# Nanobody variants against a Psychrobacter glutaredoxin-like domain

Target, a glutaredoxin-like domain from Psychrobacter: MHNNSIEVLRARVIAASPNLNTTENSNQWWLLGTSGCHLCDIAEQILAQFQSVQPITYQNVDIADFDEALMMDFATSIPVILTPSQRLNYPFSVMDLQQLLTS

Starting nanobody, numbered sequentially along the chain: QVQLVESGGGLVQPGGSLRLSCAASGRTFTFENAYWNAWFRQAPGQGLEAVATILVSLDRTYYADSVKGRFTISRDNSKNTLYLQMNSLRAEDTAVYYCAARDRDSPYDEYWGQGTLVTVSS

The predicted pose of the binder on its target:
Amino acid sequence: MHNNSIEVLRARVIAASPNLNTTENSNQWWLLGTSGCHLCDIAEQILAQFQSVQPITYQNVDIADFDEALMMDFATSIPVILTPSQRLNYPFSVMDLQQLLTS
Amino acid sequence: QVQLVESGGGLVQPGGSLRLSCAASGRTFTFENAYWNAWFRQAPGQGLEAVATILVSLDRTYYADSVKGRFTISRDNSKNTLYLQMNSLRAEDTAVYYCAARDRDSPYDEYWGQGTLVTVSS
């Protein structure tokens, strides 16, 4: 895995994802995944559990529309949580999500 | 239990071709039923780079820009074997090549081969 700055990755995801709302929401998390992805369903369940105790919000981002270069950054890693400053690849737990908030 | 075994590496001249193979052991795992199949490579002093990926859930194949048009990933389901056809090889393709896959039914089961060295040199 090569090191891309999160800002670069966010910009590329925004450009590839016309359905993203309020691109200036600095606190919003993105869950990158796609339909037919059982791991992505598990990630949603983990996020729902975390939301019961922490007031976070997230958007689903479908990688099926990404160009090939961007897809190669994510295809073997989804589900991925991308925050304004951090990237967290599956597998992750509620504890990993908590650490994401405190780092 | 599950093993991935690469073969086909070696020394080749620039402009040459090689075909890498990756056989999966046992009947409990198949590349056809994986979440993804991929070839990665690592050149000396460099990080691991994804070279070619089959994302099985989307039925799509993706390549790194550095190899697109020259490398082809494919699968033979009857032999449970993943391939990487490498054409028009360049010195910068010199690396250890790994096959890998993630099991669709177990989120923590990711299998990696031991790697096969490809050296492109005159």
């Amino acid at each position: 895995m090569h090191n891309n700055s999160i800002e670069v990755l966010r910009a590329r995801v925004i450009a590839a994802s016309p359905n993203l709302n309020t691109t200036e929401n600095s606190n919003q998390w993105w869950l990158l995944g796609t339909s037919g992805c059982h791991l992505c369903d598990i990630a949603e369940q983990i996020l729902a559990q975390f939301q019961s105790v922490q007031p976070i919000t997230y958007q689903n981002v479908d990688i099926a529309d990404f160009d090939e270069a961007l897809m190669m950054d994510f295809a073997t890693s989804i589900p991925v949580i991308l925050t304004p400053s951090q990237r967290l690849n599956y597998p992750f737990s509620v504890m990993d999500l908590q650490q994401l908030l405190t780092s | 239990q599950v093993q991935l075994v690469e073969s086909g590496g070696g020394l080749v001249q620039p402009g040459g071709s090689l075909r890498l193979s990756c056989a999966a052991s046992g009947r409990t795992f198949t590349f056809e039923n994986a979440y993804w199949n991929a070839w990665f490579r690592q050149a000396p002093g460099q990080g691991l780079e994804a070279v070619a990926t089959i994302l099985v859930s989307l039925d799509r194949t993706y390549y790194a820009d550095s190899v697109k048009g020259r490398f082809t990933i494919s699968r033979d389901n009857s032999k449970n074997t993943l391939y990487l056809q490498m054409n028009s090889l360049r010195a910068e393709d010199t690396a250890v090549y790994y096959c890998a896959a993630r099991d669709r039914d177990s989120p923590y089961d990711e299998y990696w081969g031991q790697g096969t060295l490809v050296t492109v040199s005159s």

All structures here are computed, so every effect on binding is a prediction rather than a measurement.

## Leu58Gln

What happens when glutamine replaces this CDR2 leucine?

Prediction: The swap is predicted to impair binding, so the starting design remains the incumbent. Leu58 rests against target Thr34 and Ala64. A polar amide may suit that patch less well, but the candidate cannot be placed reliably enough to tell.

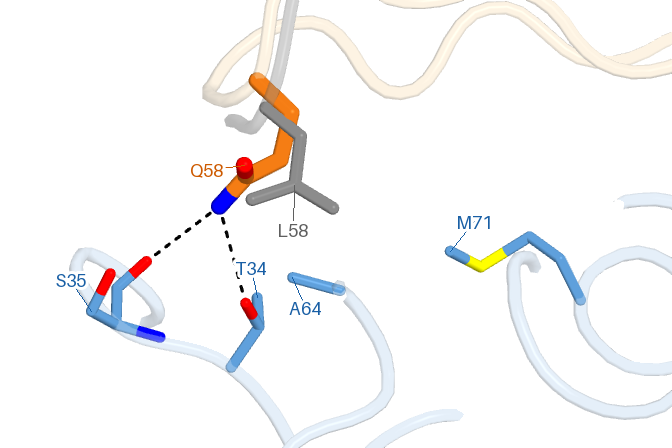
Leu58Gln near target Thr34, Ser35, Ala64 and Met71, with the old side chain gray, the new one orange and target residues blue. In every panel, a dashed line is a polar contact in that particular model; the text counts only contacts that most of the models share.

## Pro107Asn

How does asparagine compare with proline in CDR3?

Prediction: The calculation is indifferent, and proline stays. Its contacts with target Leu39 and Tyr90 disappear in the candidate, but binder Tyr108 shifts from target Pro91 to Leu39, perhaps compensating.

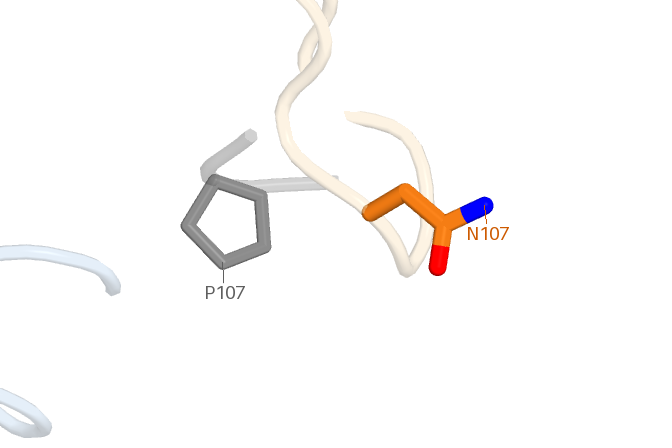
Pro107Asn, with the old binder overlaid on the new pose.

## Leu55Ile/Thr61Ala/Arg104Asp

What follows from two CDR2 swaps and a CDR3 charge reversal?

Prediction: The calculation favors this candidate, which becomes the incumbent. Leu55 only grazes target Ile63, Met71 and Ala75, whereas Ile55 settles against Ala75. Position 61 remains marginal to target Glu68, and Asp104 brushes target His38 where arginine has no lasting partner. Binder Leu58 loses target Thr34, and binder Arg60 its hydrogen bond to target Ala64. No single swap can take the credit.

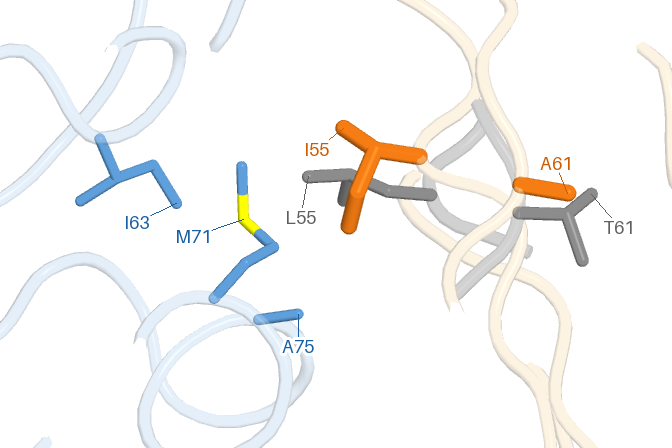
Leu55Ile/Thr61Ala with target Ile63, Met71 and Ala75.

## Asp105Tyr

Does trading a CDR3 carboxylate for an aromatic ring matter?

Prediction: Computed binding is essentially unchanged, so the incumbent stands. Neither side chain engages the target consistently.

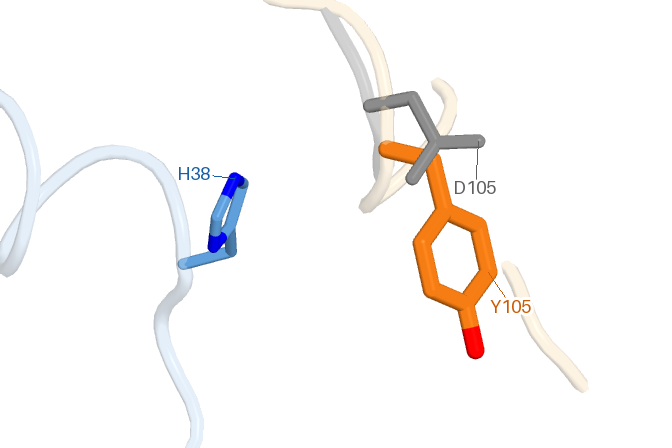
Asp105Tyr with target His38.

## Ser57Gly

What does removing this CDR2 side chain do?

Prediction: Glycine is disfavored by the calculation and set aside. Ser57 hydrogen-bonds to the backbone of target Ser35 and lies against Gly36 in the same loop. Glycine does neither, which probably outweighs binder Leu58 regaining target Thr34.

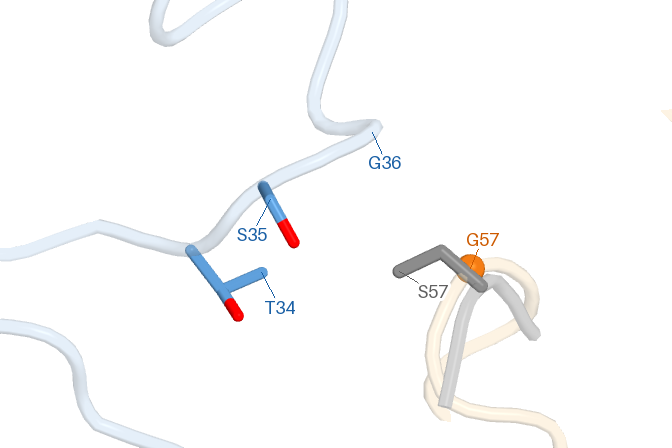
Ser57Gly with target Thr34, Ser35 and Gly36.

## Ile55Asp

How does an acidic residue fare at CDR2 position 55?

Prediction: It is predicted to impair binding severely, so Ile55 stays. Isoleucine meets target Ala75, while the candidate has no dependable modeled arrangement. Burying a charge in nonpolar surroundings is a likely cost.

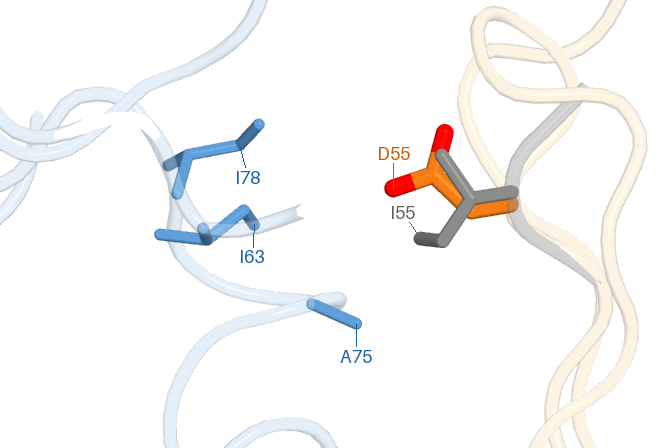
Ile55Asp with target Ile63, Ala75 and Ile78.

## Tyr35Ser/Ser57Asp/Tyr108Ser

What if two tyrosines shrink while position 57 gains a charge?

Prediction: The candidate computes about level with the incumbent and is not adopted. Tyr35 in CDR1 contacts target Cys37 and Leu39 and hydrogen-bonds to the His38 and Leu39 backbone; serine merely skims Leu39. Asp57 keeps target Gly36 but loses the backbone bond, and position 108 releases target Pro91. New contacts may offset these losses, including a bond from binder Arg102 to the backbone of target Tyr90.

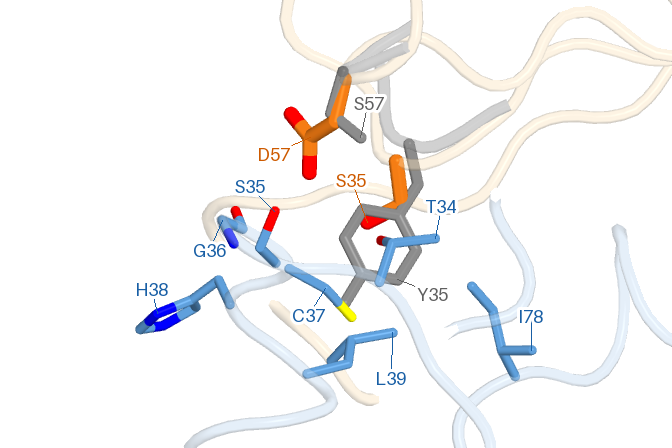
Tyr35Ser/Ser57Asp with target Thr34 through Leu39 and Ile78.

## Leu58Asn

How does a short amide perform at position 58?

Prediction: The calculation disfavors it, and leucine remains. Asparagine gives up the contact with target Ala64 without finding another, although binder Asp104 gains a hydrogen bond to target His38. Together with glutamine, this suggests that amides suit the patch poorly.

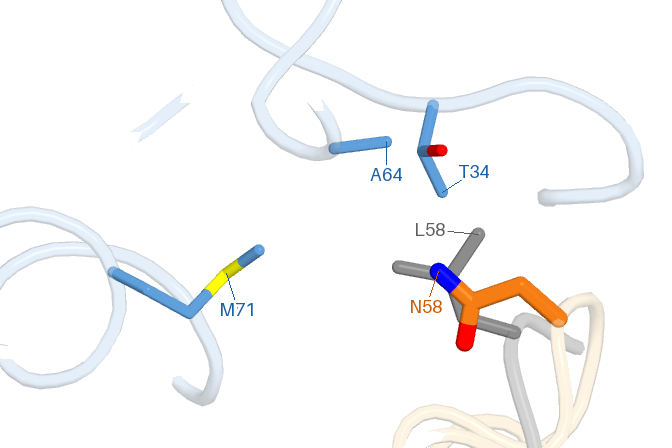
Leu58Asn with target Thr34, Ala64 and Met71.

## Tyr35Asn/Thr53Ser/Ser57Thr

What comes of three small polar replacements across CDR1 and CDR2?

Prediction: Expected binding hardly moves, and none is carried forward. Asn35 retains only target Leu39 among tyrosine's partners, and position 53 stays peripheral. Thr57 preserves serine's contacts and adds a bond to the backbone of target Gly36, possibly balancing the loss.

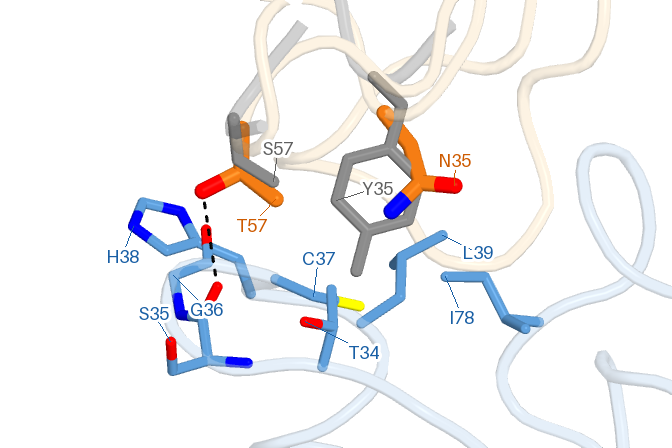
Tyr35Asn/Ser57Thr with target Thr34 through Leu39 and Ile78.

## Trp36Ser/Ile55Arg/Pro107Val

What results from one swap in each CDR?

Prediction: The calculation strongly disfavors this candidate, and the incumbent holds. Beforehand, Trp36 lies against target Thr76 and bonds to its backbone, Ile55 meets target Ala75, and Pro107 touches target Leu39 and Tyr90. No trustworthy placement emerges afterward. Losing the indole or burying arginine could be responsible, but the effects cannot be separated.

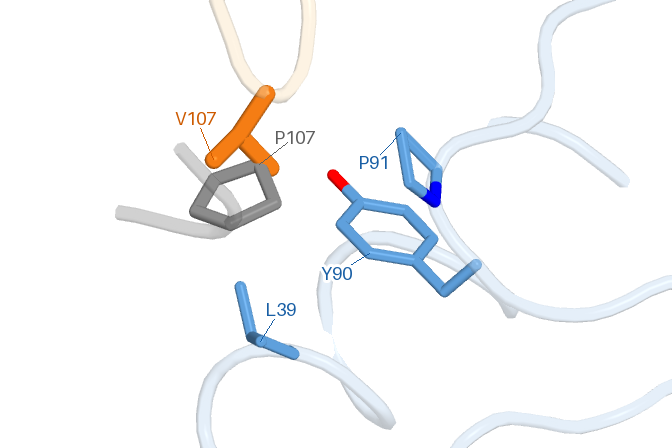
Pro107Val with target Leu39, Tyr90 and Pro91.

## Tyr35Ile

How does a branched hydrocarbon compare with the CDR1 tyrosine?

Prediction: Isoleucine is predicted to improve binding and joins the incumbent. It forfeits tyrosine's backbone bonds but keeps target Cys37 and Leu39 and adds Ile78. Binder Asp104 now leans on target His38 and bonds to its backbone, while binder Pro107 leaves target Leu39. Isoleucine plausibly fits the nonpolar surface while freeing the backbone for aspartate.

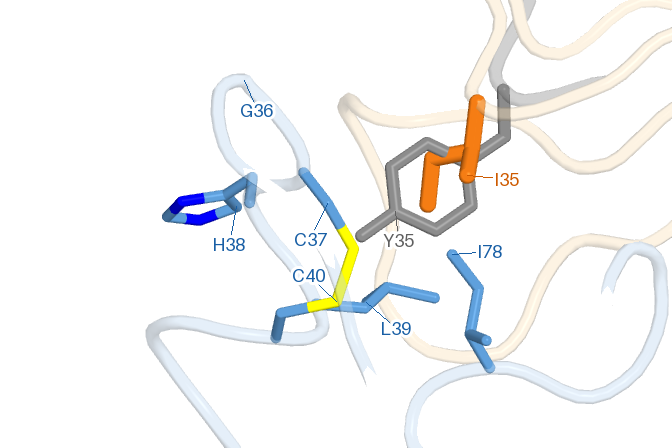
Tyr35Ile with target Gly36 through Cys40 and Ile78.

## Leu58His

What does a polar ring do at position 58?

Prediction: The calculation finds little difference, so Leu58 stays. Histidine keeps target Ala64, adds Thr34 and Met71, and hydrogen-bonds to Thr34. Preserved packing may explain why it fares better than the amides, though the extra contacts bring no evident gain.

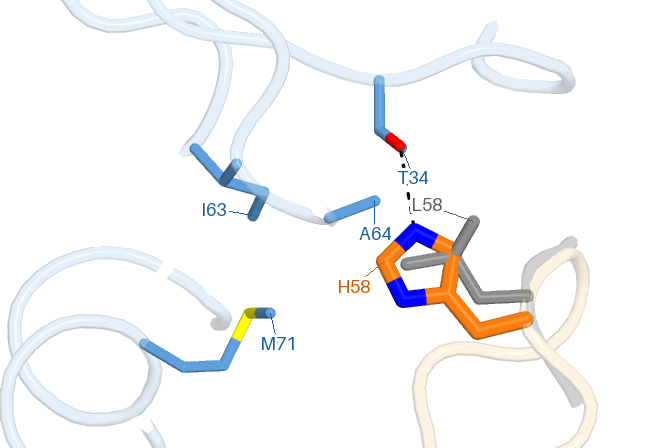
Leu58His with target Thr34, Ile63, Ala64 and Met71.

## Ala61Ile

What follows from enlarging this CDR2 alanine?

Prediction: The swap is predicted to impair binding sharply and is dropped. Ala61 scarcely reaches target Glu68, and the candidate's placement is uncertain, so contacts do not explain the result. The added bulk may disturb the nanobody itself.

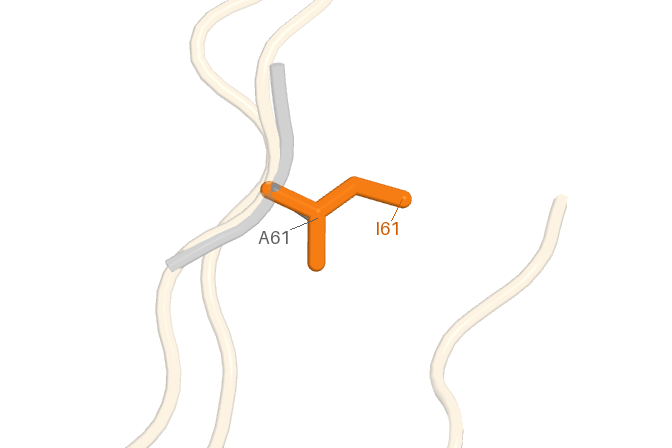
Ala61Ile, with no target residue near enough to draw.

## Asp104Ser

How does a hydroxyl compare with this CDR3 carboxylate?

Prediction: Modeled binding stays about the same, and aspartate is retained. Serine only brushes target His38 and Leu39, giving up aspartate's packing and backbone bond at His38. The contacts leave unclear why this costs so little.

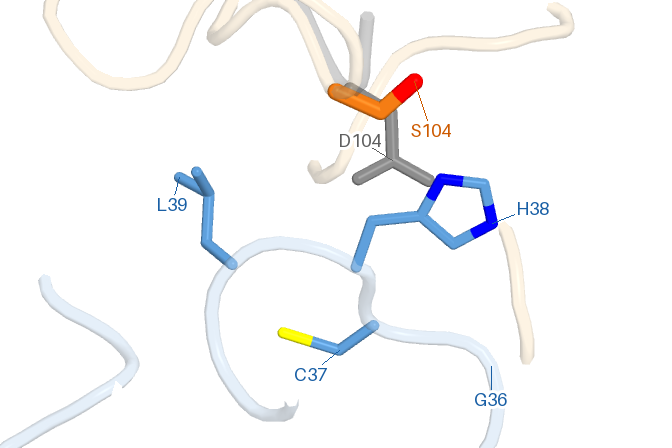
Asp104Ser with target Gly36, Cys37, His38 and Leu39.

## Asp105Ser

What does the same swap do one position along?

Prediction: Strongly favored by the calculation, this candidate becomes the incumbent. Neither residue holds onto the target, but the neighbors rearrange. Binder Asp104 gains target Cys37 and a hydrogen bond to the His38 side chain, and binder Tyr108 moves from target Pro91 to Leu39. Binder Arg102 and Pro107 release target Leu39 and Tyr90, respectively. Serine may let CDR3 settle better; charge removal alone seems insufficient, since tyrosine here is predicted to change little.

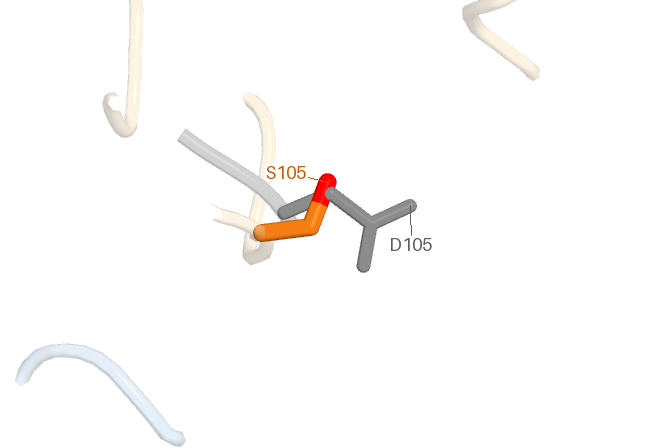
Asp105Ser, with no target residue within drawing range.

## Asp104Tyr

How does an aromatic residue fare at position 104?

Prediction: Tyrosine is predicted to impair binding greatly, so aspartate stays. Asp104 now touches target Cys37 and His38 and hydrogen-bonds to the His38 side chain and the His38 and Leu39 backbone. Tyrosine keeps only the His38 packing. Binder Ile35 also loses target Cys37 and Ile78, and binder Trp36 its bond to target Thr76, suggesting that the ring pries the interface open.

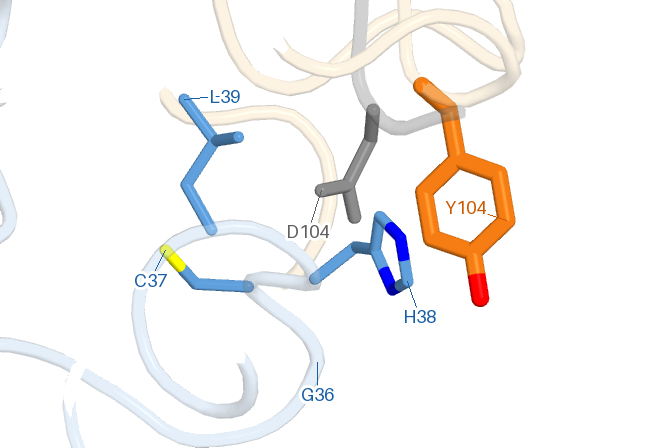
Asp104Tyr with target Gly36, Cys37, His38 and Leu39.

## Ile35Val/Asp104Gly/Ser105Tyr

What if positions 35 and 104 shrink while 105 grows?

Prediction: The calculation disfavors the combination, leaving the incumbent in place. Val35 keeps target Leu39 and Ile78 but loses Cys37, and Gly104 lacks aspartate's hydrogen bonds. Tyr105 reaches target His38, while binder Tyr108 leaves target Leu39 and Ile42. The losses probably outweigh the gains, though no swap can be singled out.

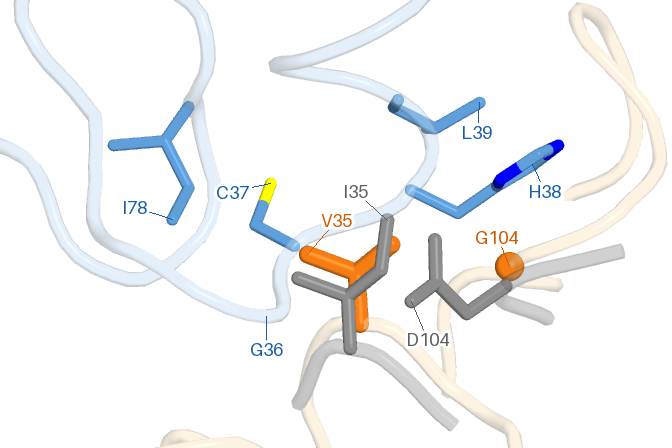
Ile35Val/Asp104Gly with target Gly36 through Leu39 and Ile78.

## Tyr35Ile/Leu55Ile/Thr61Ala/Arg104Asp/Asp105Ser

The best design overall carries these swaps. It is strongly favored over the start by the calculation, and its interface is modeled with confidence.

Final sequence: QVQLVESGGGLVQPGGSLRLSCAASGRTFTFENAIWNAWFRQAPGQGLEAVATIIVSLDRAYYADSVKGRFTISRDNSKNTLYLQMNSLRAEDTAVYYCAARDDSSPYDEYWGQGTLVTVSS

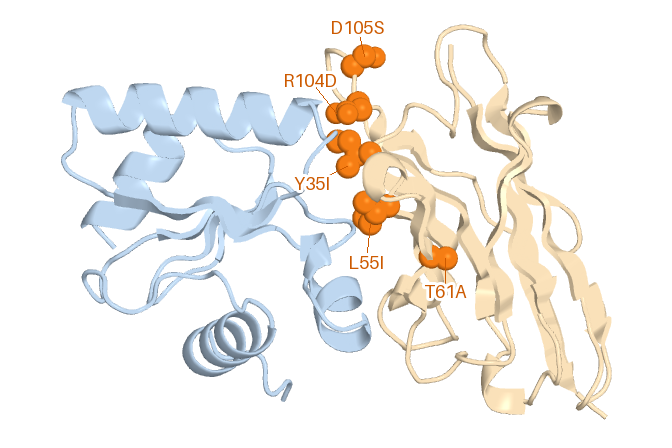
The final complex, with the target pale blue, the binder pale orange and side chains that differ from the start as orange spheres.

Against this target, the predictions favor branched nonpolar residues at binder positions 35 and 55: Ile35 on target Cys37, Leu39 and Ile78, and Ile55 on target Ala75. Position 58 does best with leucine or histidine covering target Ala64, and position 57 suits a small polar residue beside target Ser35 and Gly36. In CDR3, they favor Asp104 hydrogen-bonding to the target helix at His38 and Leu39, apparently helped by Ser105, with Tyr108 resting on target Leu39 and Ile42.

Other contacts appear in both starting and final models but are never tested individually. Binder Trp36 and Phe40 cover target Thr76, binder Tyr62 lies on target Glu68, Met71 and Met72, and binder Lys68 forms a salt bridge with target Glu68.

The predictions argue against aspartate, and possibly any charge, at binder position 55, glycine at 57, amides at 58, isoleucine at 61 and a bulky ring at 104.